# Tuning a nanobody against Cas2

The starting design is a 126-residue nanobody modelled against the bacterial CRISPR-associated endoribonuclease Cas2.

Target sequence: MRDLILNKYELMWMMVLFDLPVIEKKERKDATEFRKFLLDNGFSMVQYSIYTKLFSGKDACEKYYKMIHDNLPTKGKVDIITITDRQYGNIISYNAGEKRQKKQPEQFLLF

Starting nanobody: QVQLVESGGGPVEAGGSLRLSCAASGRDFNAYILAWFRQAPGKEREFLSVLRWFDGSTSIADSVKGRFTMSRDPAKITVYLQMNGLKPEDTAVYYCAAGLAEPHPPYTEADYYDDWGQGTQVTVSS

Here is the predicted structure of the unmutated complex.
């Protein structure tokens, strides 16, 4: 009983991963609108194409799946991954790319 | 929504210096780039510099490299444009602009930026 209740309300991270075309002006505008939509709904950017939000439980994520589906851009790929807070904390991160970006101002053009 | 307020403009003699400020608010700017543009009378807006809030990295236009420097104060959510060796041709309205961070943004294009300040006038006398 207690374990079932805790699992039902276990903290969850929703991670939205996307690859959106930005060659045409309309495509870039649509991609910008999608990023703004995520920010307006409490997501935070952790990488350029990875936005995350913390939820109080798995059930809390369900309305956000629908909301994101209803606001998808017309082109590109969007993946949604939901993991526990424990799994999120276990993510292994390396900063090698950040160091290279800081050393060369021209690499700012390579965003 | 994003709010940008420039300050620090005014009259200055040729060879002088000014530091412009742009106070930003209304969002978590970690997902943003902030830029300085200027517009002289009868000309199009000219890109000057950009800063990525995520890591503070900057790029500056070749036309002002060596004279202008962009920086930030994370505690005040403010970006600065330090302008040295000012010339009469630097006379313009200076604008702060905000756009979203992304891979390979066309950051020199004014149309990329969704949010703009009101501008601050810089007038360089000879």
């Amino acid at each position: 009983m207690r374990d079932l209740i805790l699992n039902k309300y276990e903290l969850m991270w929703m991670m939205v991963l996307f690859d959106l075309p930005v060659i045409e002006k309309k495509e870039r505008k649509d991609a910008t609108e999608f990023r703004k939509f995520l920010l307006d709904n409490g997501f935070s950017m952790v990488q350029y194409s990875i936005y995350t939000k913390l939820f109080s439980g798995k059930d809390a994520c369900e309305k956000y799946y629908k909301m994101i589906h209803d606001n998808l851009p017309t082109k590109g790929k969007v993946d949604i991954i939901t993991i526990t807070d424990r799994q999120y904390g276990n993510i292994i991160s390396y900063n090698a790319g950040e160091k290279r970006q800081k050393k060369q101002p021209e690499q700012f053009l390579l965003f | 929504q994003v709010q940008l307020v420039e300050s620090g403009g005014g009259p200055v003699e040729a060879g002088g210096s000014l530091r412009l400020s742009c106070a930003a608010s209304g969002r978590d700017f970690n997902a943003y780039i902030l830029a300085w543009f200027r517009q002289a009378p009868g000309k199009e807006r000219e890109f000057l510099s950009v800063l990525r809030w995520f890591d503070g990295s900057t790029s500056i236009a070749d036309s002002v490299k060596g004279r202008f420097t962009m920086s930030r104060d994370p505690a005040k959510i403010t970006v600065y444009l330090q302008m040295n060796g000012l010339k009469p041709e630097d006379t313009a309205v200076y604008y702060c602009a905000a756009g979203l961070a992304e891979p390979h943004p066309p950051y020199t294009e004014a149309d990329y930026y969704d949010d703009w300040g009101q501008g601050t006038q810089v007038t360089v006398s000879s």

Residues are numbered sequentially along each chain, not by an antibody scheme. All structures and changes in binding here are computed, not measured.

The binder's CDR3 loop supplies much of the interface. Its L100 lies against target T32, R35 and K36, while its E102, D111 and D114 form salt bridges with target R28, K25 and K36, respectively. Binder P106 and Y112 also rest on target R28. A more hydrophobic target patch, made of L39, M45 and Y48, meets binder A31, Y32, R52, F54, A101 and P103. In CDR1, binder R27 pairs with target D40.

Each variant makes substitutions in the template, which is the best binder so far and initially the starting design.

## CDR3 and the target's basic helix

Might the L51F/L100N/Y107R variant be expected to bind the target more poorly? Yes, poorer binding is expected, and the template stays.

Binder L51 and Y107 have no steady target contacts, whereas L100 lies along target T32, R35 and K36. A short, polar asparagine may suit the hydrocarbon portions of those side chains less well than leucine. However, the variant cannot be placed reliably on the target, and any of its substitutions could be responsible.

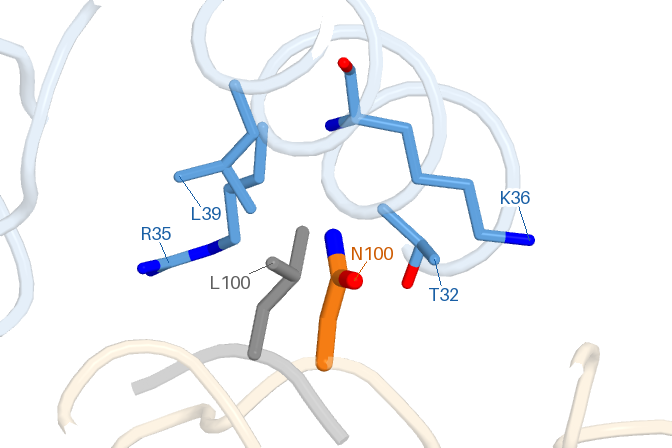
L100N beside target T32, R35, K36 and L39, with the old side chain gray, the new one orange and target residues blue. Throughout, dashed lines are the polar contacts of just the one model drawn; the text follows the consensus of the predictions, so the two can differ.

If you tried Y112R in the binder, what outcome would you anticipate? A decline in predicted binding, so it is not kept.

The tyrosine rests on target R28, but the arginine finds no steady partner. Binder E102 and P106 also lose R28, although E102 gains a hydrogen bond to target T32 and binder F54 reaches target V46. A positive charge is probably unwelcome beside this basic helix.

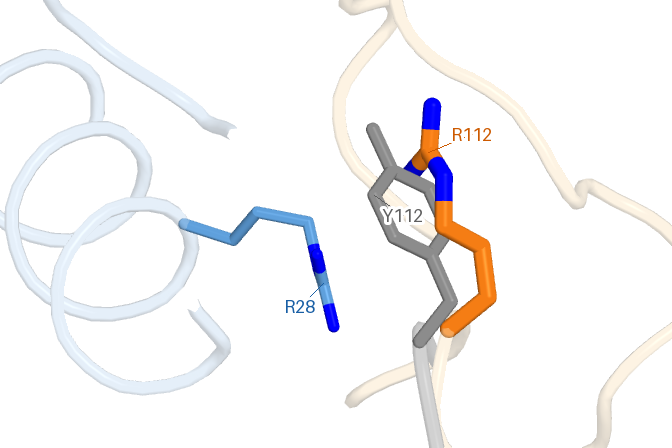
Y112R with target R28.

Would T58S/Y112R/D114T hurt the binder's grip? Yes, it is predicted to weaken binding, and the template is unchanged.

Besides repeating Y112R, this variant removes the carboxylate that pairs binder D114 with target K36. Binder T58, in CDR2, has no steady contact. Making CDR3 more positive plausibly works against it here, but with no dependable model of the complex, the separate effects are unknown.

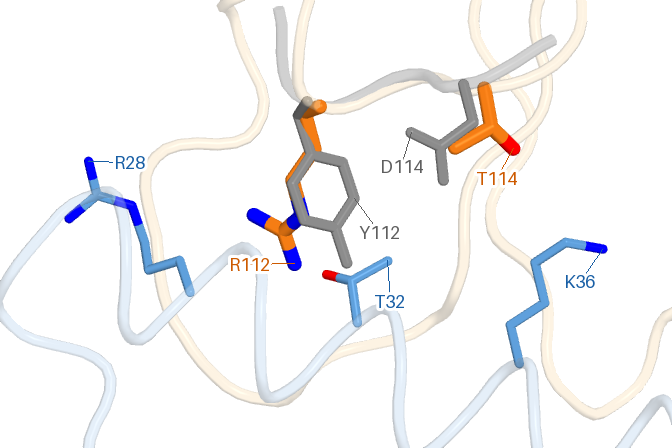
D114T and Y112R with target R28, T32 and K36.

The D111E variant and the template bind about equally: true or false? True, according to the prediction, so D111 stays.

Glutamate keeps the charge but is one methylene longer, and the salt bridge to target K25 disappears. The lack of a clear penalty suggests that this bridge contributes little.

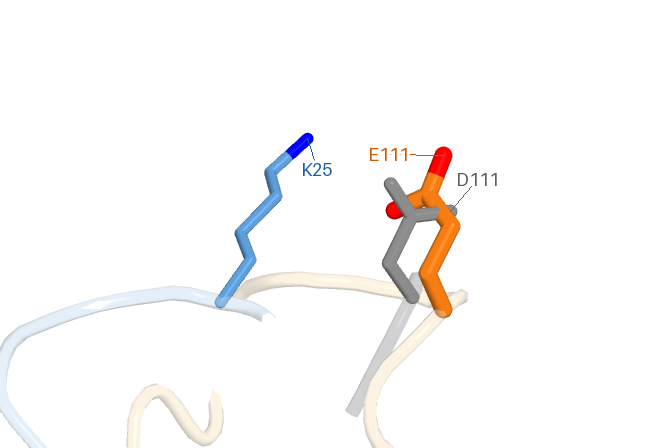
D111E with target K25.

With I33T/Y112R, is binding tightened or loosened? Loosened, by the look of the model, and neither substitution is kept.

Binder position 33 has no steady target contact before or after. This time R112 does lie against target R28, bringing like charges together. Binder E102 trades its R28 salt bridge for a hydrogen bond to target T32, and binder D114 loses its packing against target K36. A new contact between binder H104 and target V22 apparently does not compensate.

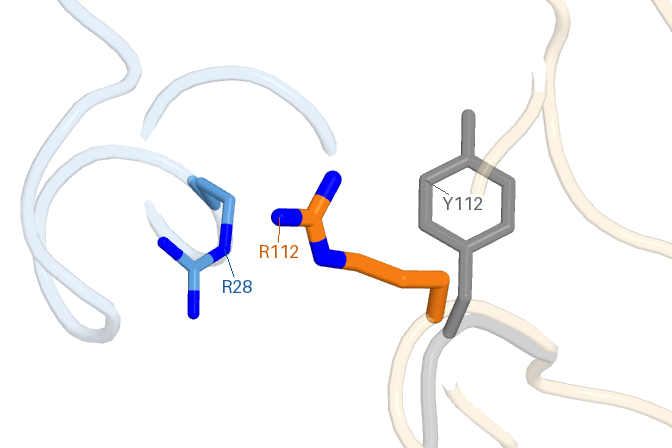
Y112R, from I33T/Y112R, with target R28.

## CDR2 and its surroundings

What would you expect R52F/Y107V/A110S to do to binding, if anything? Probably strengthen it: the prediction improves, and this variant becomes the template.

Binder R52 lies against target Y48 and hydrogen-bonds to it, whereas F52 only grazes it. Nearby, however, binder F54 gains contact with target V46 and Y48, and binder A101 gains a backbone hydrogen bond to target R35. Binder positions 107 and 110 still have no steady contacts. The benefit may come from better seating of neighbouring residues, though no single substitution can be credited.

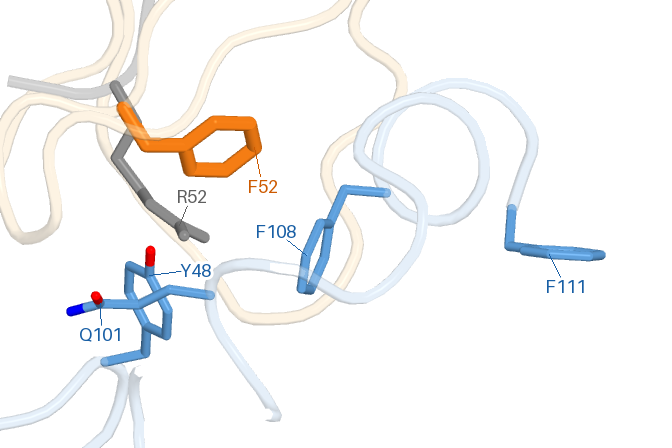
R52F with target Y48, Q101, F108 and F111.

Might V50I/F54Y/T108W be expected to bind more poorly? Yes, poorer binding is expected, so the variant is set aside.

Binder F54 spans target M45, V46, Q47 and Y48. Tyrosine adds a hydrogen bond to the V46 backbone but gives up Q47 and Y48. Binder L100 also loses target T32, and binder Y112 loses target R28. Broad ring contact may be worth more than the new bond, although binder positions 50 and 108, without steady contacts in either form, could act indirectly.

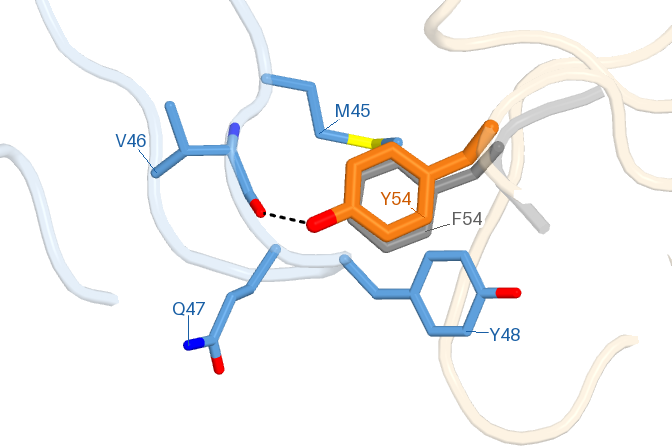
F54Y with target M45, V46, Q47 and Y48.

If you tried S59N/P106S, what would you anticipate? A decline in computed binding, which leaves the template as it is.

Binder position 59 makes no steady contact as either residue. In CDR3, P106 rests on target R28, but serine only brushes it, and binder Y112 loses R28 too. Proline's rigid, nonpolar ring may help organize this corner, though its effect is not isolated.

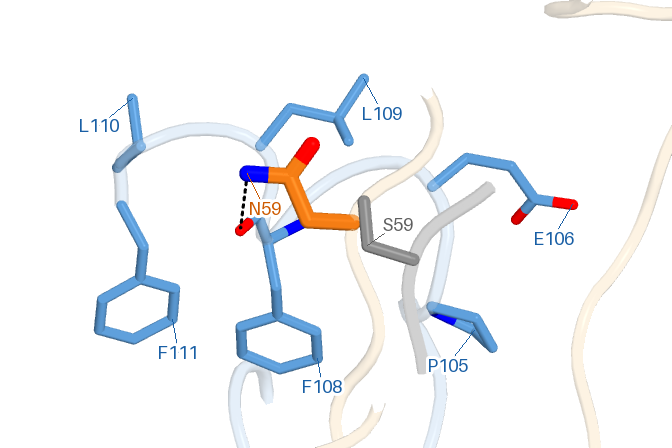
S59N with target P105, E106, F108, L109, L110 and F111.

## CDR3 and CDR1 between helix and strand

Would L100V/E102A hurt the binder's grip? No, it is predicted to improve it, and both substitutions enter the template.

The binder shifts. Its V100 keeps target R35 and K36 and reaches L39 in place of T32. Its A102 lies against target R35, giving up the glutamate's salt bridge to R28. Binder P106 and Y112 also leave R28, and binder A101 loses its backbone hydrogen bond. Compact nonpolar side chains may fit around R35 well enough to outweigh these losses, but the two substitutions cannot be separated.

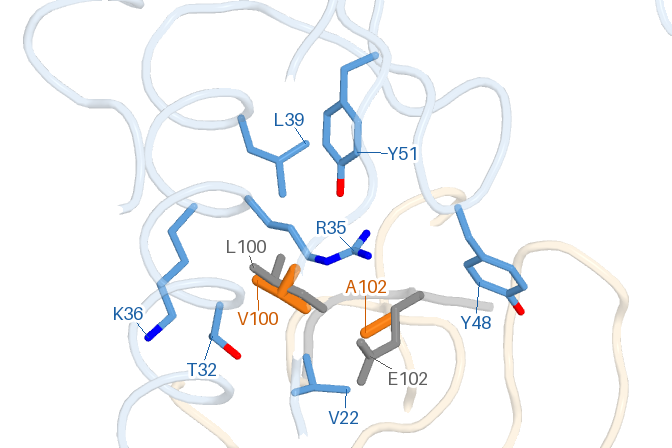
L100V and E102A with target residues including T32, R35, K36 and L39.

The A31S variant and the template bind about equally: true or false? False; the variant is predicted to bind worse, so A31 stays.

Binder A31 nestles against target L39 and M45. Serine keeps L39 but exchanges the M45 packing for a hydrogen bond to its backbone. Binder N30, which bonds to that backbone in the current template, lets go, and binder F52 and A101 lose target Y48. Although binder Y112 gains target T32, the hydroxyl seems to displace more than it adds.

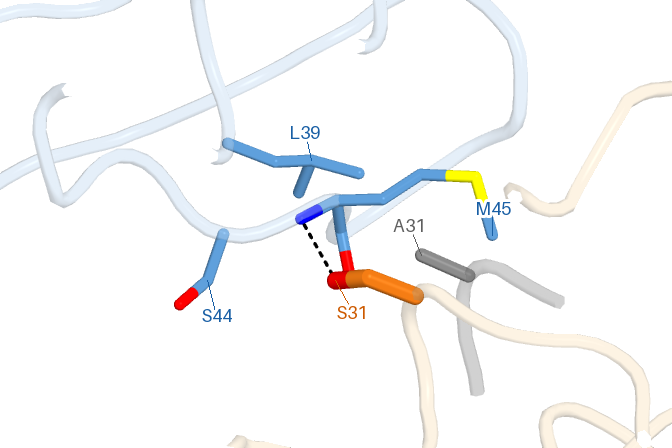
A31S with target L39, S44 and M45.

With G99H, is binding tightened or loosened? Tightened, going by the prediction, and H99 joins the template.

Glycine has no side chain to offer, while histidine both lies against target T32 and hydrogen-bonds to it. The binder shifts again: its V100 gains target T32, and its A101 recovers the backbone bond to target R35. Binder Y32 and V100 leave target L39, and binder A102 eases away from R35. Filling an unused position with a polar ring plausibly explains the gain.

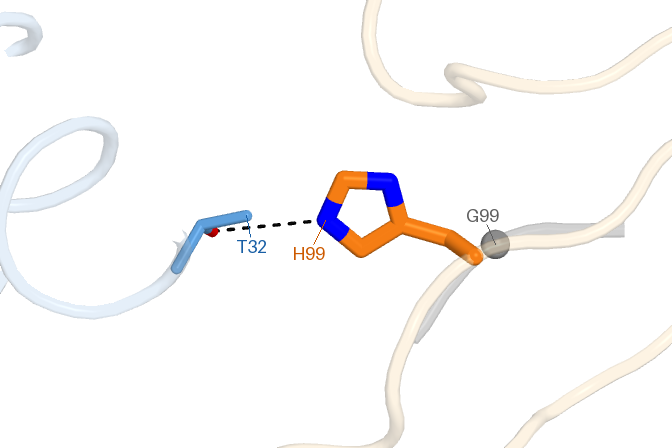
G99H with target T32.

What would you expect F29L to do to binding, if anything? Probably nothing; the prediction is about the same, and F29 stays.

Neither side chain at this CDR1 position touches the target steadily. Leucine presumably fills the phenylalanine's hydrophobic role within the binder well enough.

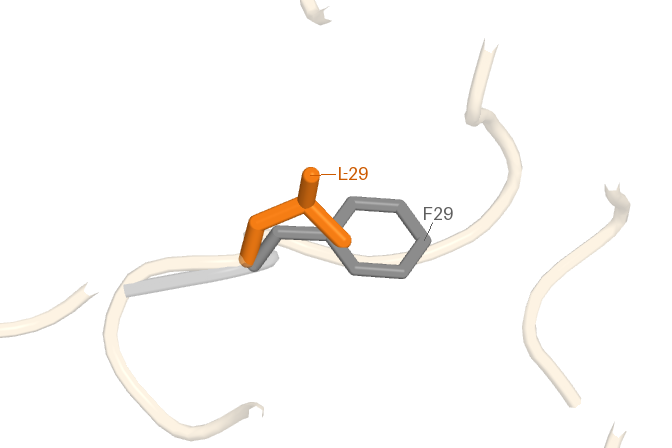
F29L, with the old binder laid onto the new pose and no target residue close enough to draw.

Might H104N be expected to bind more poorly? No; predicted binding is similar, and the template keeps H104.

Neither histidine nor asparagine has a steady target partner here. Belonging to CDR3 does not by itself make a side chain part of the interface.

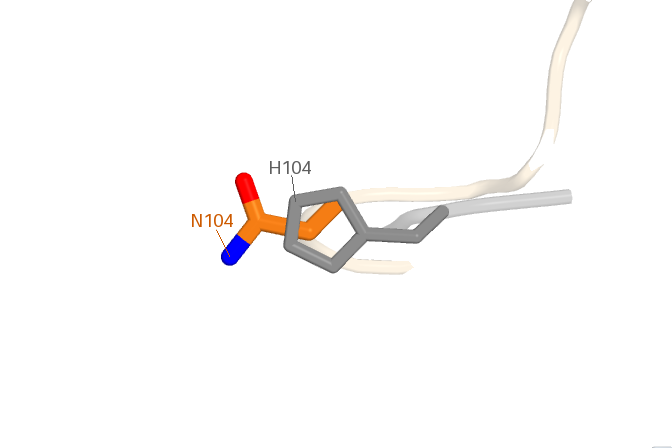
H104N, with no target residue close enough to draw.

## Around target R35, M45 and Y48

If you tried A102G, what would you anticipate? A large decline in predicted binding, so A102 is retained.

The alanine only skims target R35 and Y48. Glycine still skims R35, and the binder shifts. So small a change in contacts does not explain the result. One possibility is that glycine makes CDR3 more flexible than either alanine or the original glutamate does.

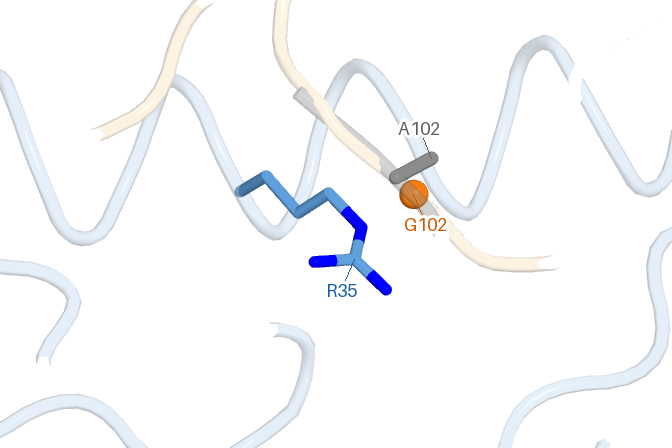
A102G with target R35.

Would V100T hurt the binder's grip? Yes, it is predicted to weaken binding greatly, and V100 stays.

The valine sits against target T32 and R35. Threonine has nearly the same shape, with a hydroxyl replacing a methyl, yet no trustworthy bound arrangement emerges. This position appears to need a nonpolar side chain, which also fits the earlier variant containing L100N.

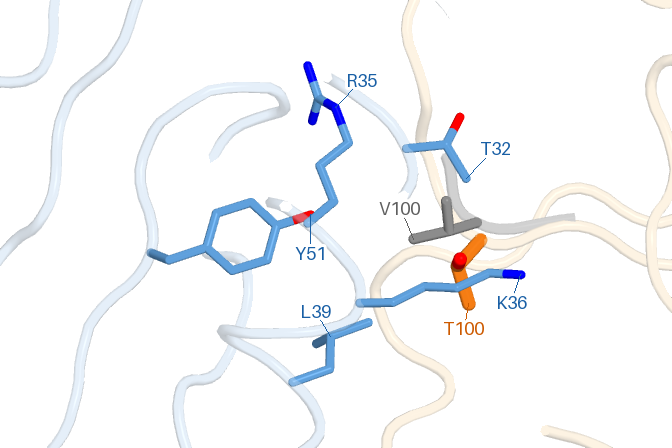
V100T laid onto the earlier design's pose, with target T32, R35, K36, L39 and Y51.

The N30W variant and the template bind about equally: true or false? False; the variant's computed binding is far worse, and it is dropped.

Binder N30 hydrogen-bonds to the backbone of target M45, whereas tryptophan finds no steady contact. The binder moves, its R27 loses the salt bridge to target D40, and its F54 loses target Q47. The bulky ring probably cannot reproduce the small amide's close approach to the strand.

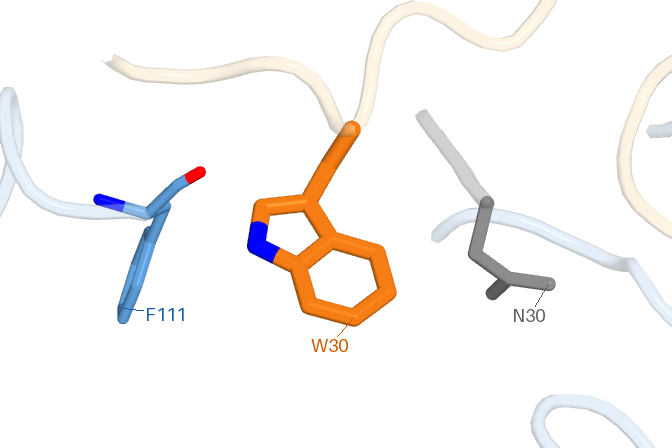
N30W with target F111, the old binder laid onto the new pose.

With N30D/P103L, is binding tightened or loosened? Greatly loosened, by the look of the prediction, so the template stands.

Aspartate lacks the amide hydrogens that binder N30 may donate to the backbone of target M45. Leucine replaces binder P103, which lightly touches target R35, Y48 and S49, and removes its constraint on the loop. Either change could matter, and the modelled complex is too uncertain to distinguish them.

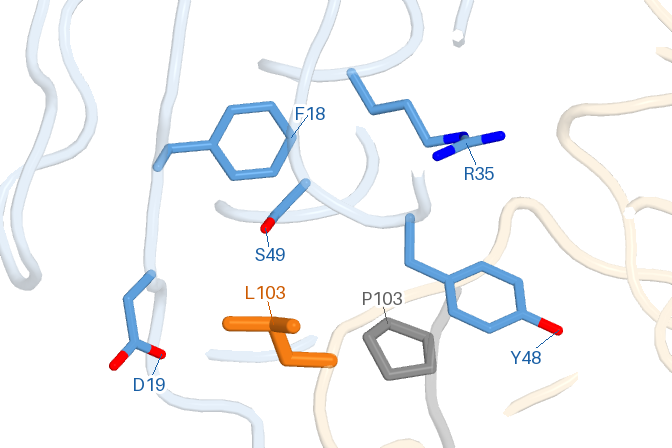
P103L with target F18, D19, R35, Y48 and S49.

What would you expect A101V to do to binding, if anything? Probably weaken it, the prediction says, and A101 remains.

Both residues lie against target M45 and Y48 and make a backbone hydrogen bond to target R35, so the contacts do not account for the decline. Branched valine may simply crowd a space suited to a methyl group.

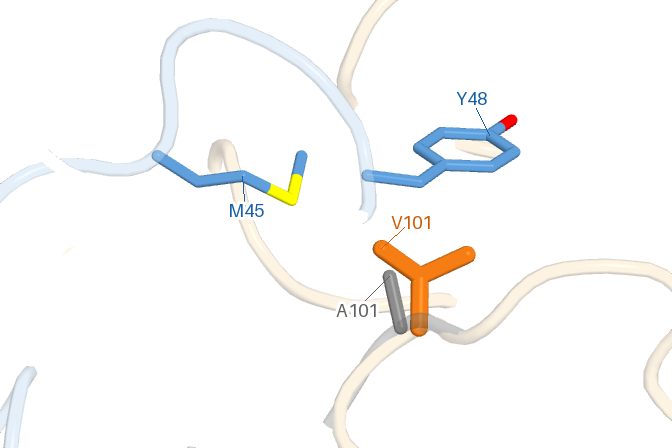
A101V with target M45 and Y48.

Might P103E be expected to bind more poorly? No; it is predicted to bind better, and it becomes the template.

Where proline only brushes target R35, Y48 and S49, glutamate forms a salt bridge with R35, lies against Y48 and hydrogen-bonds to S49. Its carboxylate suits the arginine and serine, and its methylenes can rest on the aromatic ring, a match that likely explains the gain.

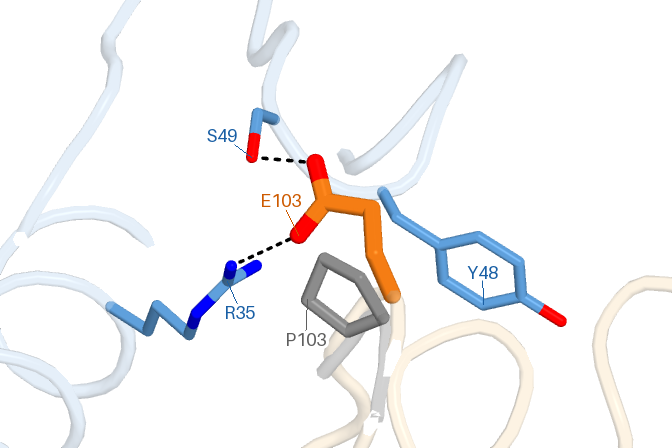
P103E with target R35, Y48 and S49.

## The whole interface

The best design carries R52F/G99H/L100V/E102A/P103E/Y107V/A110S. It is predicted to bind far better than the starting design, and its interface is modelled with confidence.

Final nanobody: QVQLVESGGGPVEAGGSLRLSCAASGRDFNAYILAWFRQAPGKEREFLSVLFWFDGSTSIADSVKGRFTMSRDPAKITVYLQMNGLKPEDTAVYYCAAHVAAEHPPVTESDYYDDWGQGTQVTVSS

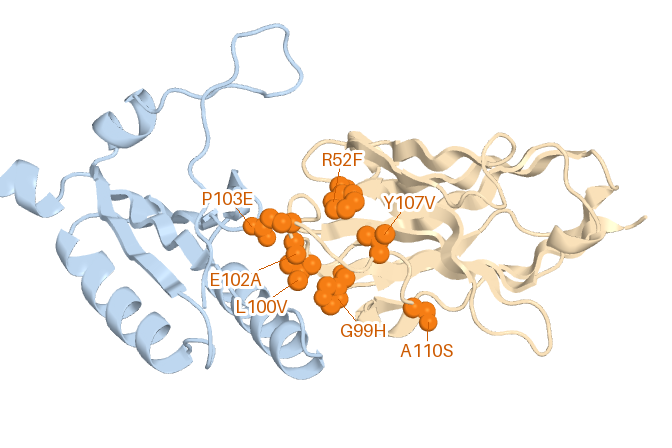
The final complex, with the target pale blue, the binder pale orange and side chains that differ from the start as orange spheres.

The predictions favor a closely fitted CDR3 around target T32, R35 and Y48. In the binder, that means a hydrogen-bonding histidine at 99, a nonpolar valine at 100, alanines at 101 and 102, and a glutamate at 103 that reaches target R35 and S49.

Along target M45 to Y48, they favor the binder's amide at N30, a small nonpolar A31, and aromatic F52 and F54, although those rings are never tested singly. Charges around the site are complementary: binder E109, D111 and D114 pair with target R28, K25 and K36, and binder R27 with target D40. Binder P106 also rests on R28. Not every salt bridge seems essential, since the one to K25 can go with little predicted effect.

The predictions argue against arginine at binder position 112, near target R28, and against polar replacements at binder positions 31 and 100, added bulk at 30 and 101, and glycine at 102.